The target is a bacterial homing endonuclease LAGLIDADG domain-containing protein.

Target sequence: MAIIRNAETIEAAKTLLRSYYERNGCIRFRQDQPEKGRLGGVELRFIVGNMNERREVSNALKVLSIPHGRVYRKQPTRRQWVVPLYTRVNIVRLLQLVQPENHENLLQRIQEIIKRKSKSESKLLDQN

Starting nanobody, numbered sequentially along the chain: QVQLVESGGGSVQAGGSLRLSCAASGRTSSIDWVAWFRQAPGKERENVAVIWWTSGNAYYAESVKGRFTISRDNAKNTVYLQMNSLKPEDTAVYYCAAIEIDDDDGTTAPVKIYWGQGTQVTVSS

Structure prediction before any mutation:
């Protein structure tokens, strides 16, 4: 009988993703664009070079129940693709579960973004 | 549908080496990952290394990186764990596991895990 999810398979997925992130992962923090009414955002990227690597990363994320965005080509002149995480909730989950080096600093920076957006939403709710 | 047989455990002095084997049989075409776990007395089972079955790409826990190597022999359907520079804290029962992930288009995937019986590794100081 299949075991849908257990501690051992979750631990193996964390090992894979931590090792992969340390080699080929990064986080981009976008600058605020106040002229467009946009606060800065965040994207976590896994850089992959072939379909096996794409499946490995995507598969491990699925074991952790972390969805990823659509895979896209990094640059037209390179055989590199990105498996992205776009939502702050999923990036926080990944960082908390996988704990790459410097994850505490990264989490703090993302928390500040969440706070700024939450204040904007609170203002809207207070009008009701 | 997958049977795993570990071998290669034993006793060794600190600084020594051992090679563990995990021979897979049955429906091996459905395996996605093979992983080695270990469990010392009174401790939780921990993942040591993971190998992707088809590509051979390998991943390691920080505690063993640089000392242990996981590899696959495609012709023998066997996964190895080469353990070098062994320390007393590596003493544990080592288990191999084959992991099959049902990737049916979702954000979550059911998994099947098949365990070997385990092999004892004892490292004396």
């Amino acid at each position: 009988m299949a075991i849908i999810r257990n501690a051992e398979t979750i631990e193996a997925a964390k090992t894979l993703l931590r090792s992969y992130y340390e080699r080929n992962g990064c986080i981009r923090f976008r600058q605020d664009q106040p002229e467009k009414g946009r606060l800065g955002g965040v994207e976590l990227r896994f850089i992959v070079g072939n379909m096996n690597e794409r499946r490995e990363v995507s598969n491990a994320l699925k074991v952790l129940s972390i969805p990823h965005g659509r895979v896209y080509r990094k640059q037209p002149t390179r055989r590199q693709w990105v498996v992205p995480l776009y939502t702050r909730v999923n990036i926080v989950r990944l960082l908390q579960l996988v704990q790459p080096e410097n994850h505490e600093n990264l989490l703090q920076r993302i928390q500040e973004i969440i706070k700024r957006k939450s204040k904007s939403e609170s203002k809207l709710l207070d009008q009701n | 549908q997958v049977q795993l047989v570990e071998s290669g455990g034993g006793s060794v002095q600190a600084g020594g080496s051992l090679r563990l084997s995990c021979a897979a049989s049955g429906r091996t075409s459905s395996i996605d990952w093979v992983a080695w776990f270990r469990q010392a007395p009174g401790k939780e089972r921990e993942n040591v290394a993971v190998i992707w079955w088809t590509s051979g790409n390998a991943y390691y826990a920080e505690s063993v990186k640089g000392r242990f190597t996981i590899s696959r022999d495609n012709a023998k359907n066997t996964v190895y764990l080469q353990m070098n520079s062994l320390k007393p804290e590596d003493t544990a029962v080592y288990y191999c596991a084959a992991i099959e992930i049902d990737d049916d288009d979702g954000t979550t995937a059911p998994v099947k895990i098949y365990w070997g019986q385990g092999t004892q590794v004892t490292v004396s100081s």

All structures here are models, so every effect on binding is a prediction rather than a measurement.

Applied to the starting design, I to T at position 99 is predicted to disfavor binding strongly. The binder's I99, in CDR3, packs against target T9, whereas the variant has no reliable docking arrangement. Threonine is shorter and more polar, so it probably covers this spot less well.

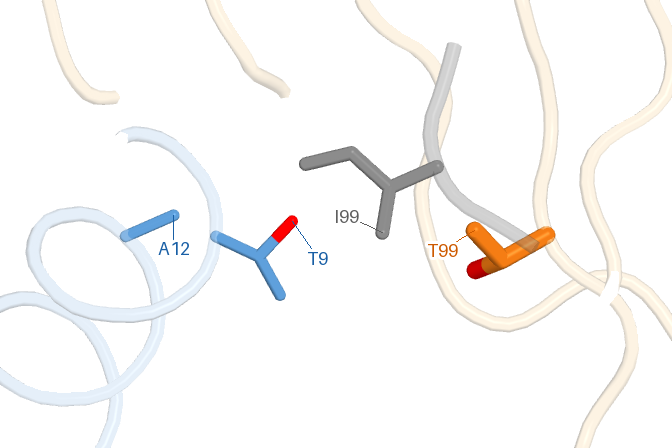
I to T at position 99 beside target T9 and A12, with the old side chain gray, the new one orange and target residues blue. Dashes in these pictures mark polar contacts in a single prediction; only those that persist from model to model count as bonds in the text.

For V to P at position 50, the takeaway is that predicted binding deteriorates sharply. This CDR2 valine rests on helical target residues A12 and T15, and with proline the model cannot place the binder with confidence. Proline lacks a backbone NH and may distort the supporting strand.

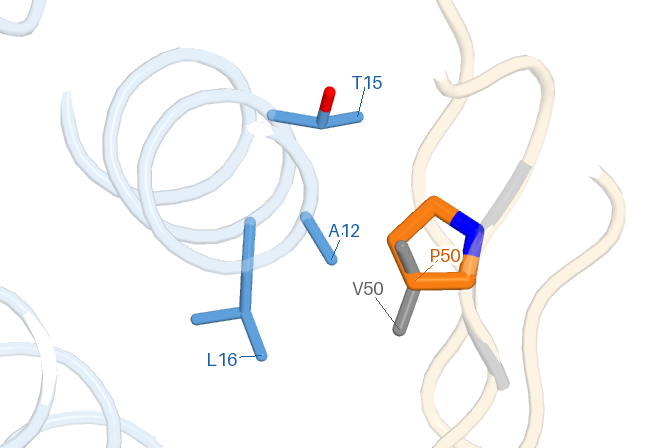
V to P at position 50, laid onto the earlier pose, with target A12, T15 and L16.

When it comes to S to V at position 55, modeled binding gets worse. The CDR2 serine touches target N52 and hydrogen-bonds to target E56. Valine has no hydroxyl to offer that carboxylate, which may be why its pose is uncertain.

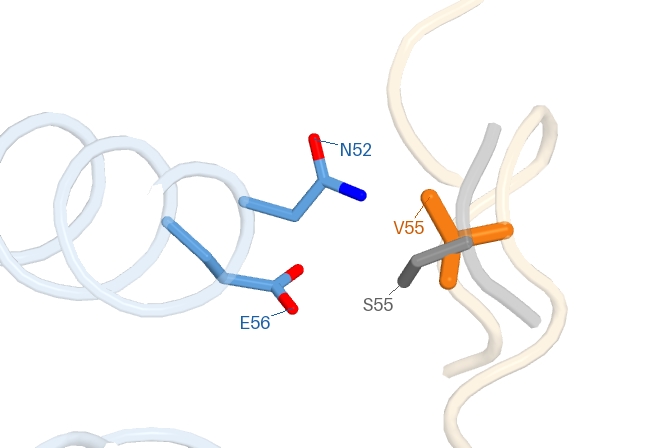
S to V at position 55, with target N52 and E56.

D to G at position 104 yields a binder expected to grip the target more firmly, and it becomes the incumbent. Neither residue keeps a steady hold on the target, so contacts do not explain the gain. Glycine may relax CDR3, or removing a charge from this acidic loop may help.

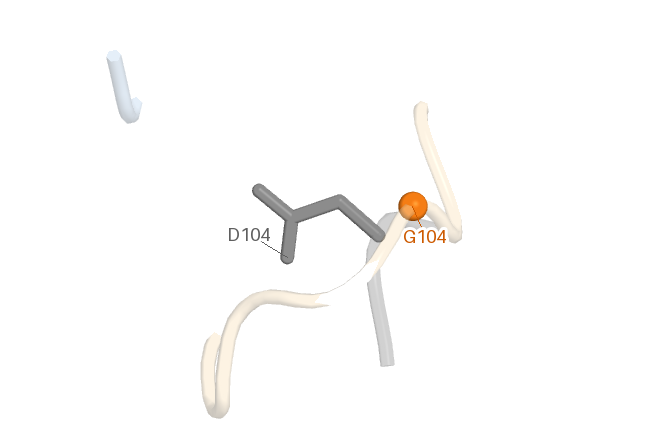
D to G at position 104, with no target residue near enough to draw.

The variant combining W to F at position 33 with D to S at position 103 greatly reduces predicted affinity. In CDR1, W33 spans target A12, A13, L16 and A60, while the binder's D103 only grazes target N59 and K62. No dependable pose remains. A smaller ring on that hydrophobic patch is the likelier cause, but the substitutions are not tested separately.

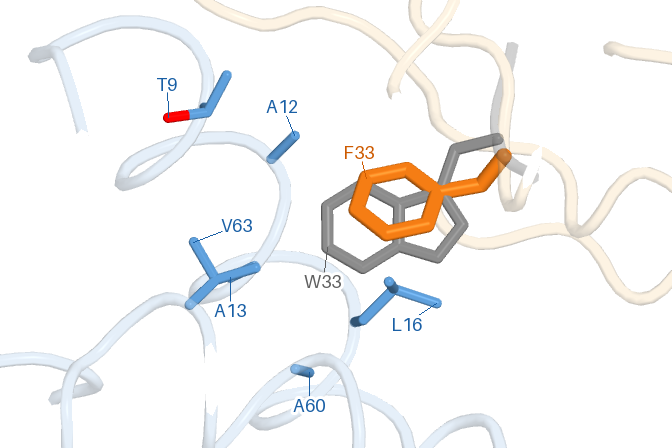
W to F at position 33, with target residues including A12, A13, L16 and A60.

Taken together, D to N at position 103 and V to T at position 111 appear to favor binding in the model, and both enter the incumbent. N103 gives up the aspartate's marginal contacts, T111 packs on target T9 as valine did, and the binder's W52 gains contact with target L16. Both substitutions preserve shape while changing charge or polarity, and neither can be credited alone.

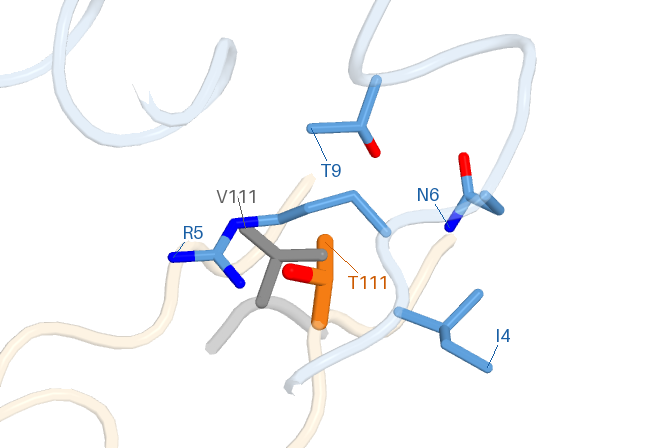
V to T at position 111, with target I4, R5, N6 and T9.

Applied to the incumbent, Y to W at position 59 with G to R at position 106 is predicted to disfavor binding heavily. The CDR2 tyrosine lies against target L16, S19 and Y20 and hydrogen-bonds to target E56; G106 merely brushes target K62. The variant does not dock convincingly. Tryptophan adds bulk and removes the hydroxyl, while arginine brings positive charge near a lysine, so either could be responsible.

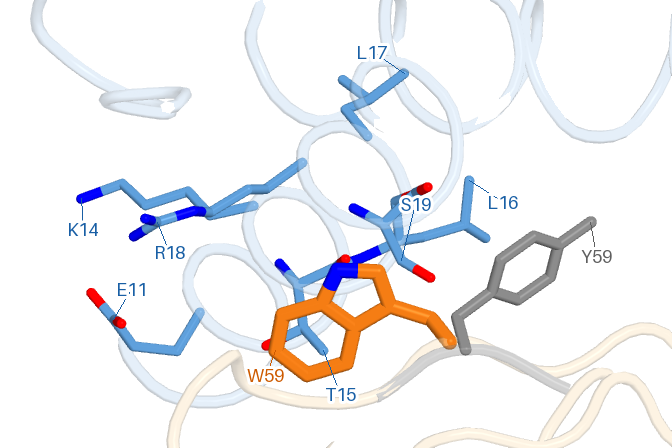
Y to W at position 59, laid onto the earlier pose, with target residues including T15, L16 and S19.

With G to A at position 106 and T to R at position 111, computed binding holds steady. A106 now packs on target K62, and R111 keeps contact with target T9 while reaching target V63 and hydrogen-bonding to its backbone. The cost of ordering a long, flexible side chain may offset these additions. The incumbent stays.

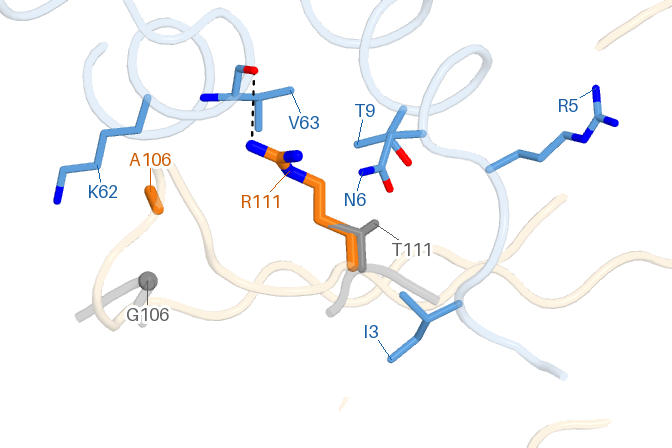
T to R at position 111 and G to A at position 106, with target residues including T9, K62 and V63.

As for N to L at position 57, predicted binding gets much worse. This CDR2 asparagine both packs against target E56 and hydrogen-bonds to it. Leucine is similar in size but cannot donate that bond, a plausible reason why no trustworthy pose emerges.

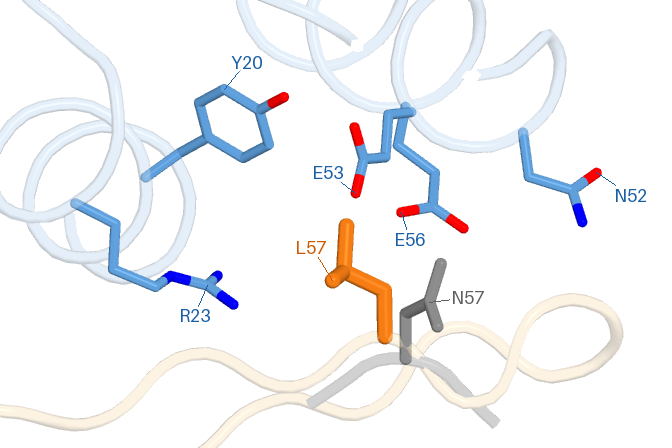
N to L at position 57, laid onto the earlier pose, with target residues including N52, E53 and E56.

T to K at position 54 with T to V at position 111 yields a binder expected to grip about as firmly as the incumbent, which is retained. K54 loses the threonine's faint contact with target R55, and V111 packs on target R5 as well as T9. Elsewhere, the binder's K65 forms a salt bridge with target E22, while its W52 leaves target L16. These small shifts may cancel.

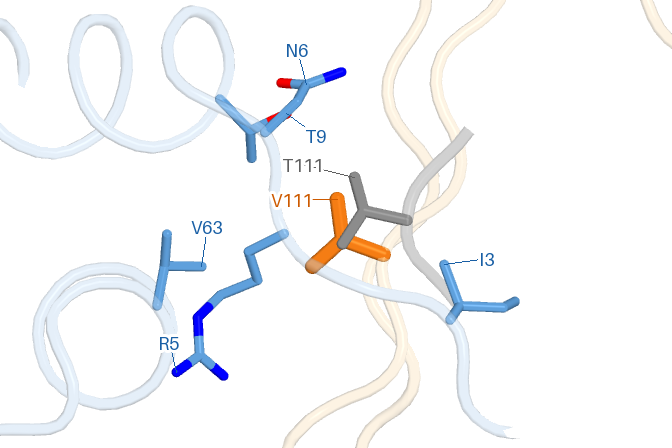
T to V at position 111, with target residues including R5, N6 and T9.

The variant carrying N to K at position 57 and G to N at position 106 lowers predicted affinity. Lysine trades the contacts with target E56 for a salt bridge to target E53. Position 106 still only skims target K62, and the binder's N103 gains a hydrogen bond to target N59. The leucine result also points to losing E56 as the cost, although N106 may contribute.

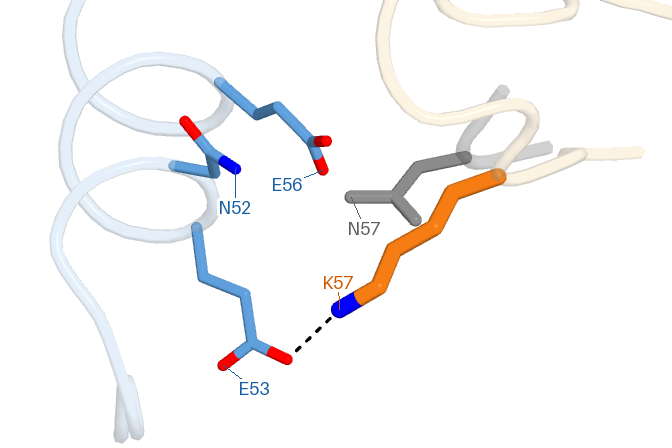
N to K at position 57, with target N52, E53 and E56.

Taken on its own, I to A at position 113 appears to disfavor modeled binding. The CDR3 isoleucine packs against target N6 and E8, whereas alanine scarcely reaches target T9. The binder's A109 gains packing and a backbone hydrogen bond with target K62, and its T111 bonds to target T9, but these evidently do not replace the larger side chain.

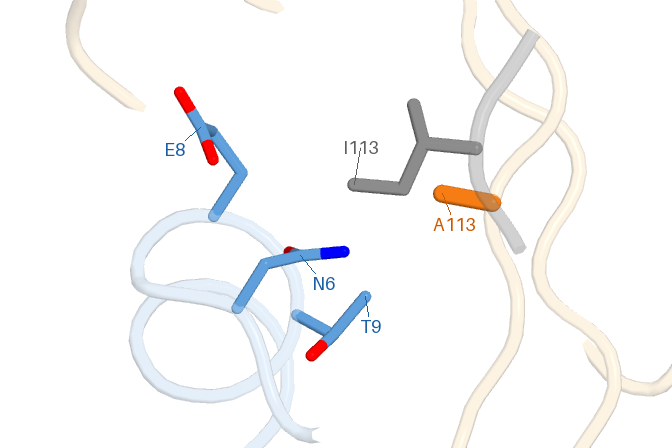
I to A at position 113, with target N6, E8 and T9.

Applied to the incumbent, Y to E at position 59 is predicted to disfavor binding severely. The ring that covers target L16, S19 and Y20 is gone, and the binder's placement becomes uncertain. Glutamate would also set a negative charge near target E56, where tyrosine supplies a hydrogen bond.

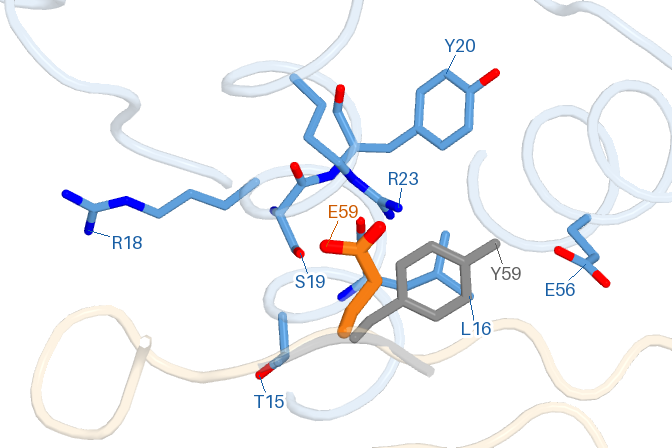
Y to E at position 59, laid onto the earlier pose, with target residues including L16, S19, Y20 and E56.

The takeaway for I to A at position 101 is that computed binding deteriorates. This CDR3 isoleucine packs on target V63, but alanine makes only glancing contact with V63 and N59. The binder's W33 picks up target V63 and its Y59 picks up target T15, while its W52 loses target L16. The rearrangement seems a poor replacement for direct hydrophobic packing.

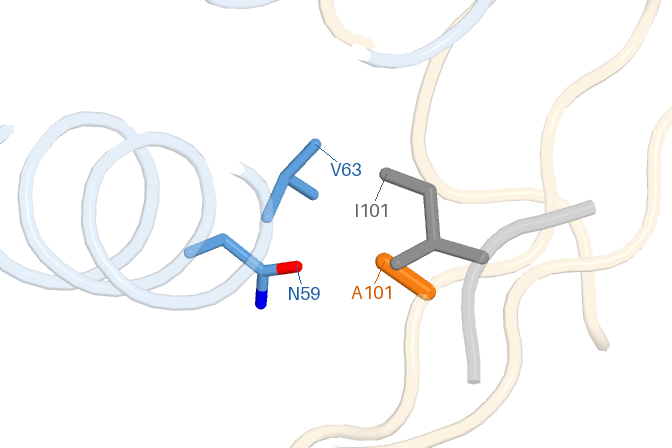
I to A at position 101, with target N59 and V63.

When it comes to Y to P at position 59, modeled binding gets far worse. Proline keeps none of the tyrosine's contacts. Although W33 gains target V63, the binder loses packing from N47 to target E11 and from W52 to target N59, along with the hydrogen bond from S55 to target E56. The damage spreads, suggesting that tyrosine helps seat its neighbors.

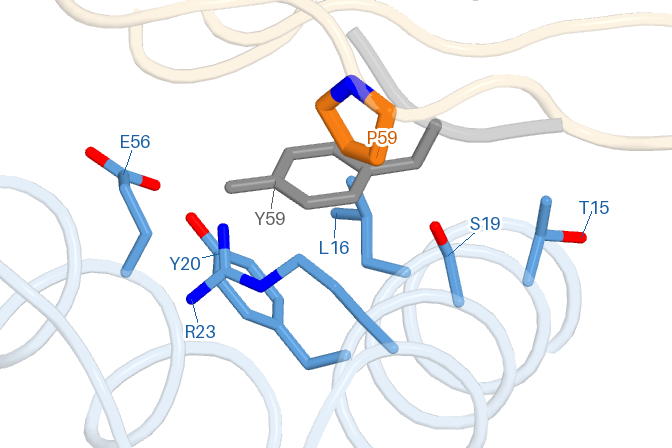
Y to P at position 59, with target residues including L16, S19, Y20 and E56.

S to D at position 55 yields a binder expected to grip much less firmly, with no settled pose. Like valine, aspartate cannot ordinarily donate the serine's hydrogen bond to target E56. It also opposes one carboxylate with another, which may explain the heavier penalty.

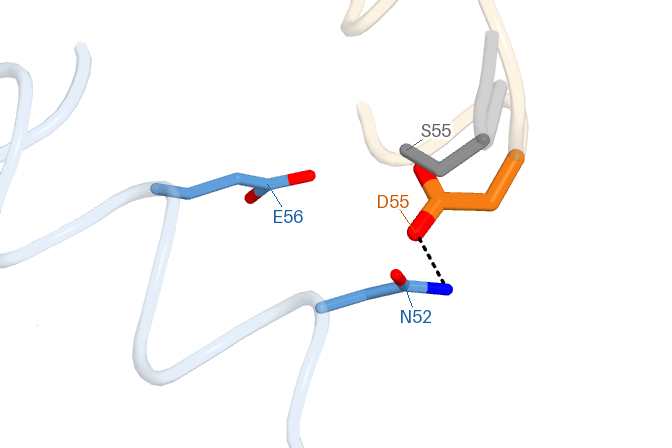
S to D at position 55, with target N52 and E56.

The variant pairing T to P at position 107 with I to A at position 113 sharply reduces predicted affinity. T107 has no steady target contact and P107 just brushes target K62, while A113 again gives up the packing on target N6 and E8. New hydrogen bonds, from binder Y59 to target Y20 and from binder N103 to target N59 and K62, do not compensate. Since A113 alone costs less, proline probably adds harm by constraining CDR3.

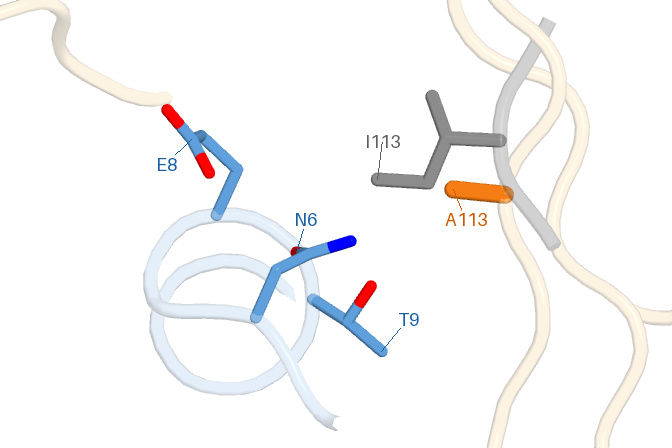
I to A at position 113, with target N6, E8 and T9.

Taken on its own, W to T at position 52 appears to favor binding in the model, and the variant becomes the incumbent. The CDR2 tryptophan packs on target L16, E56 and N59. Threonine retains packing only with E56 but adds a hydrogen bond to it. A small donor seems to suit this carboxylate better than a bulky ring.

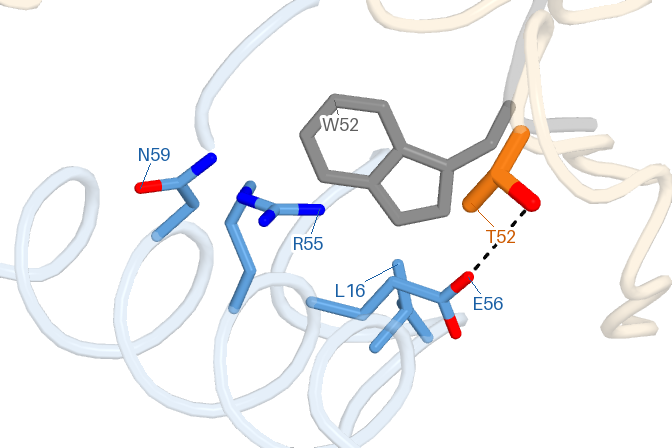
W to T at position 52, with target L16, R55, E56 and N59.

The best design carries W to T at position 52, D to N at position 103, D to G at position 104 and V to T at position 111. Its interface is modeled with confidence, and it is predicted to bind far better than the start.

Final sequence: QVQLVESGGGSVQAGGSLRLSCAASGRTSSIDWVAWFRQAPGKERENVAVITWTSGNAYYAESVKGRFTISRDNAKNTVYLQMNSLKPEDTAVYYCAAIEIDNGDGTTAPTKIYWGQGTQVTVSS

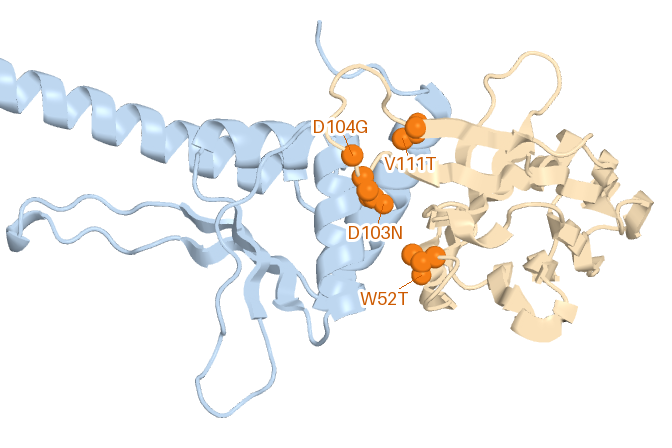
The final complex, with the target pale blue, the binder pale orange and side chains that differ from the start shown as orange spheres.

The predictions favor a binder that surrounds target E56 with neutral hydrogen-bond donors, here T52, S55, N57 and Y59, the last also laying its ring on target L16, S19 and Y20. They favor substantial hydrophobic side chains nearby: W33 and V50 around target A12, I99 on target T9, I101 on target V63, and isoleucine at 113. Framework contacts, untested by substitution, complete the modeled interface, with F37, R45 and W115 at target E8, N47 at target T15 and E62 at target R18.

Position 111 appears tolerant, and the preferred CDR3 has neutral residues at 103 and 104. The predictions argue against acidic or purely nonpolar replacements for the donors to target E56, against shrinking the isoleucines, and against proline at 50, 59 and probably 107. New contacts elsewhere do not appear to repay the loss of these anchors.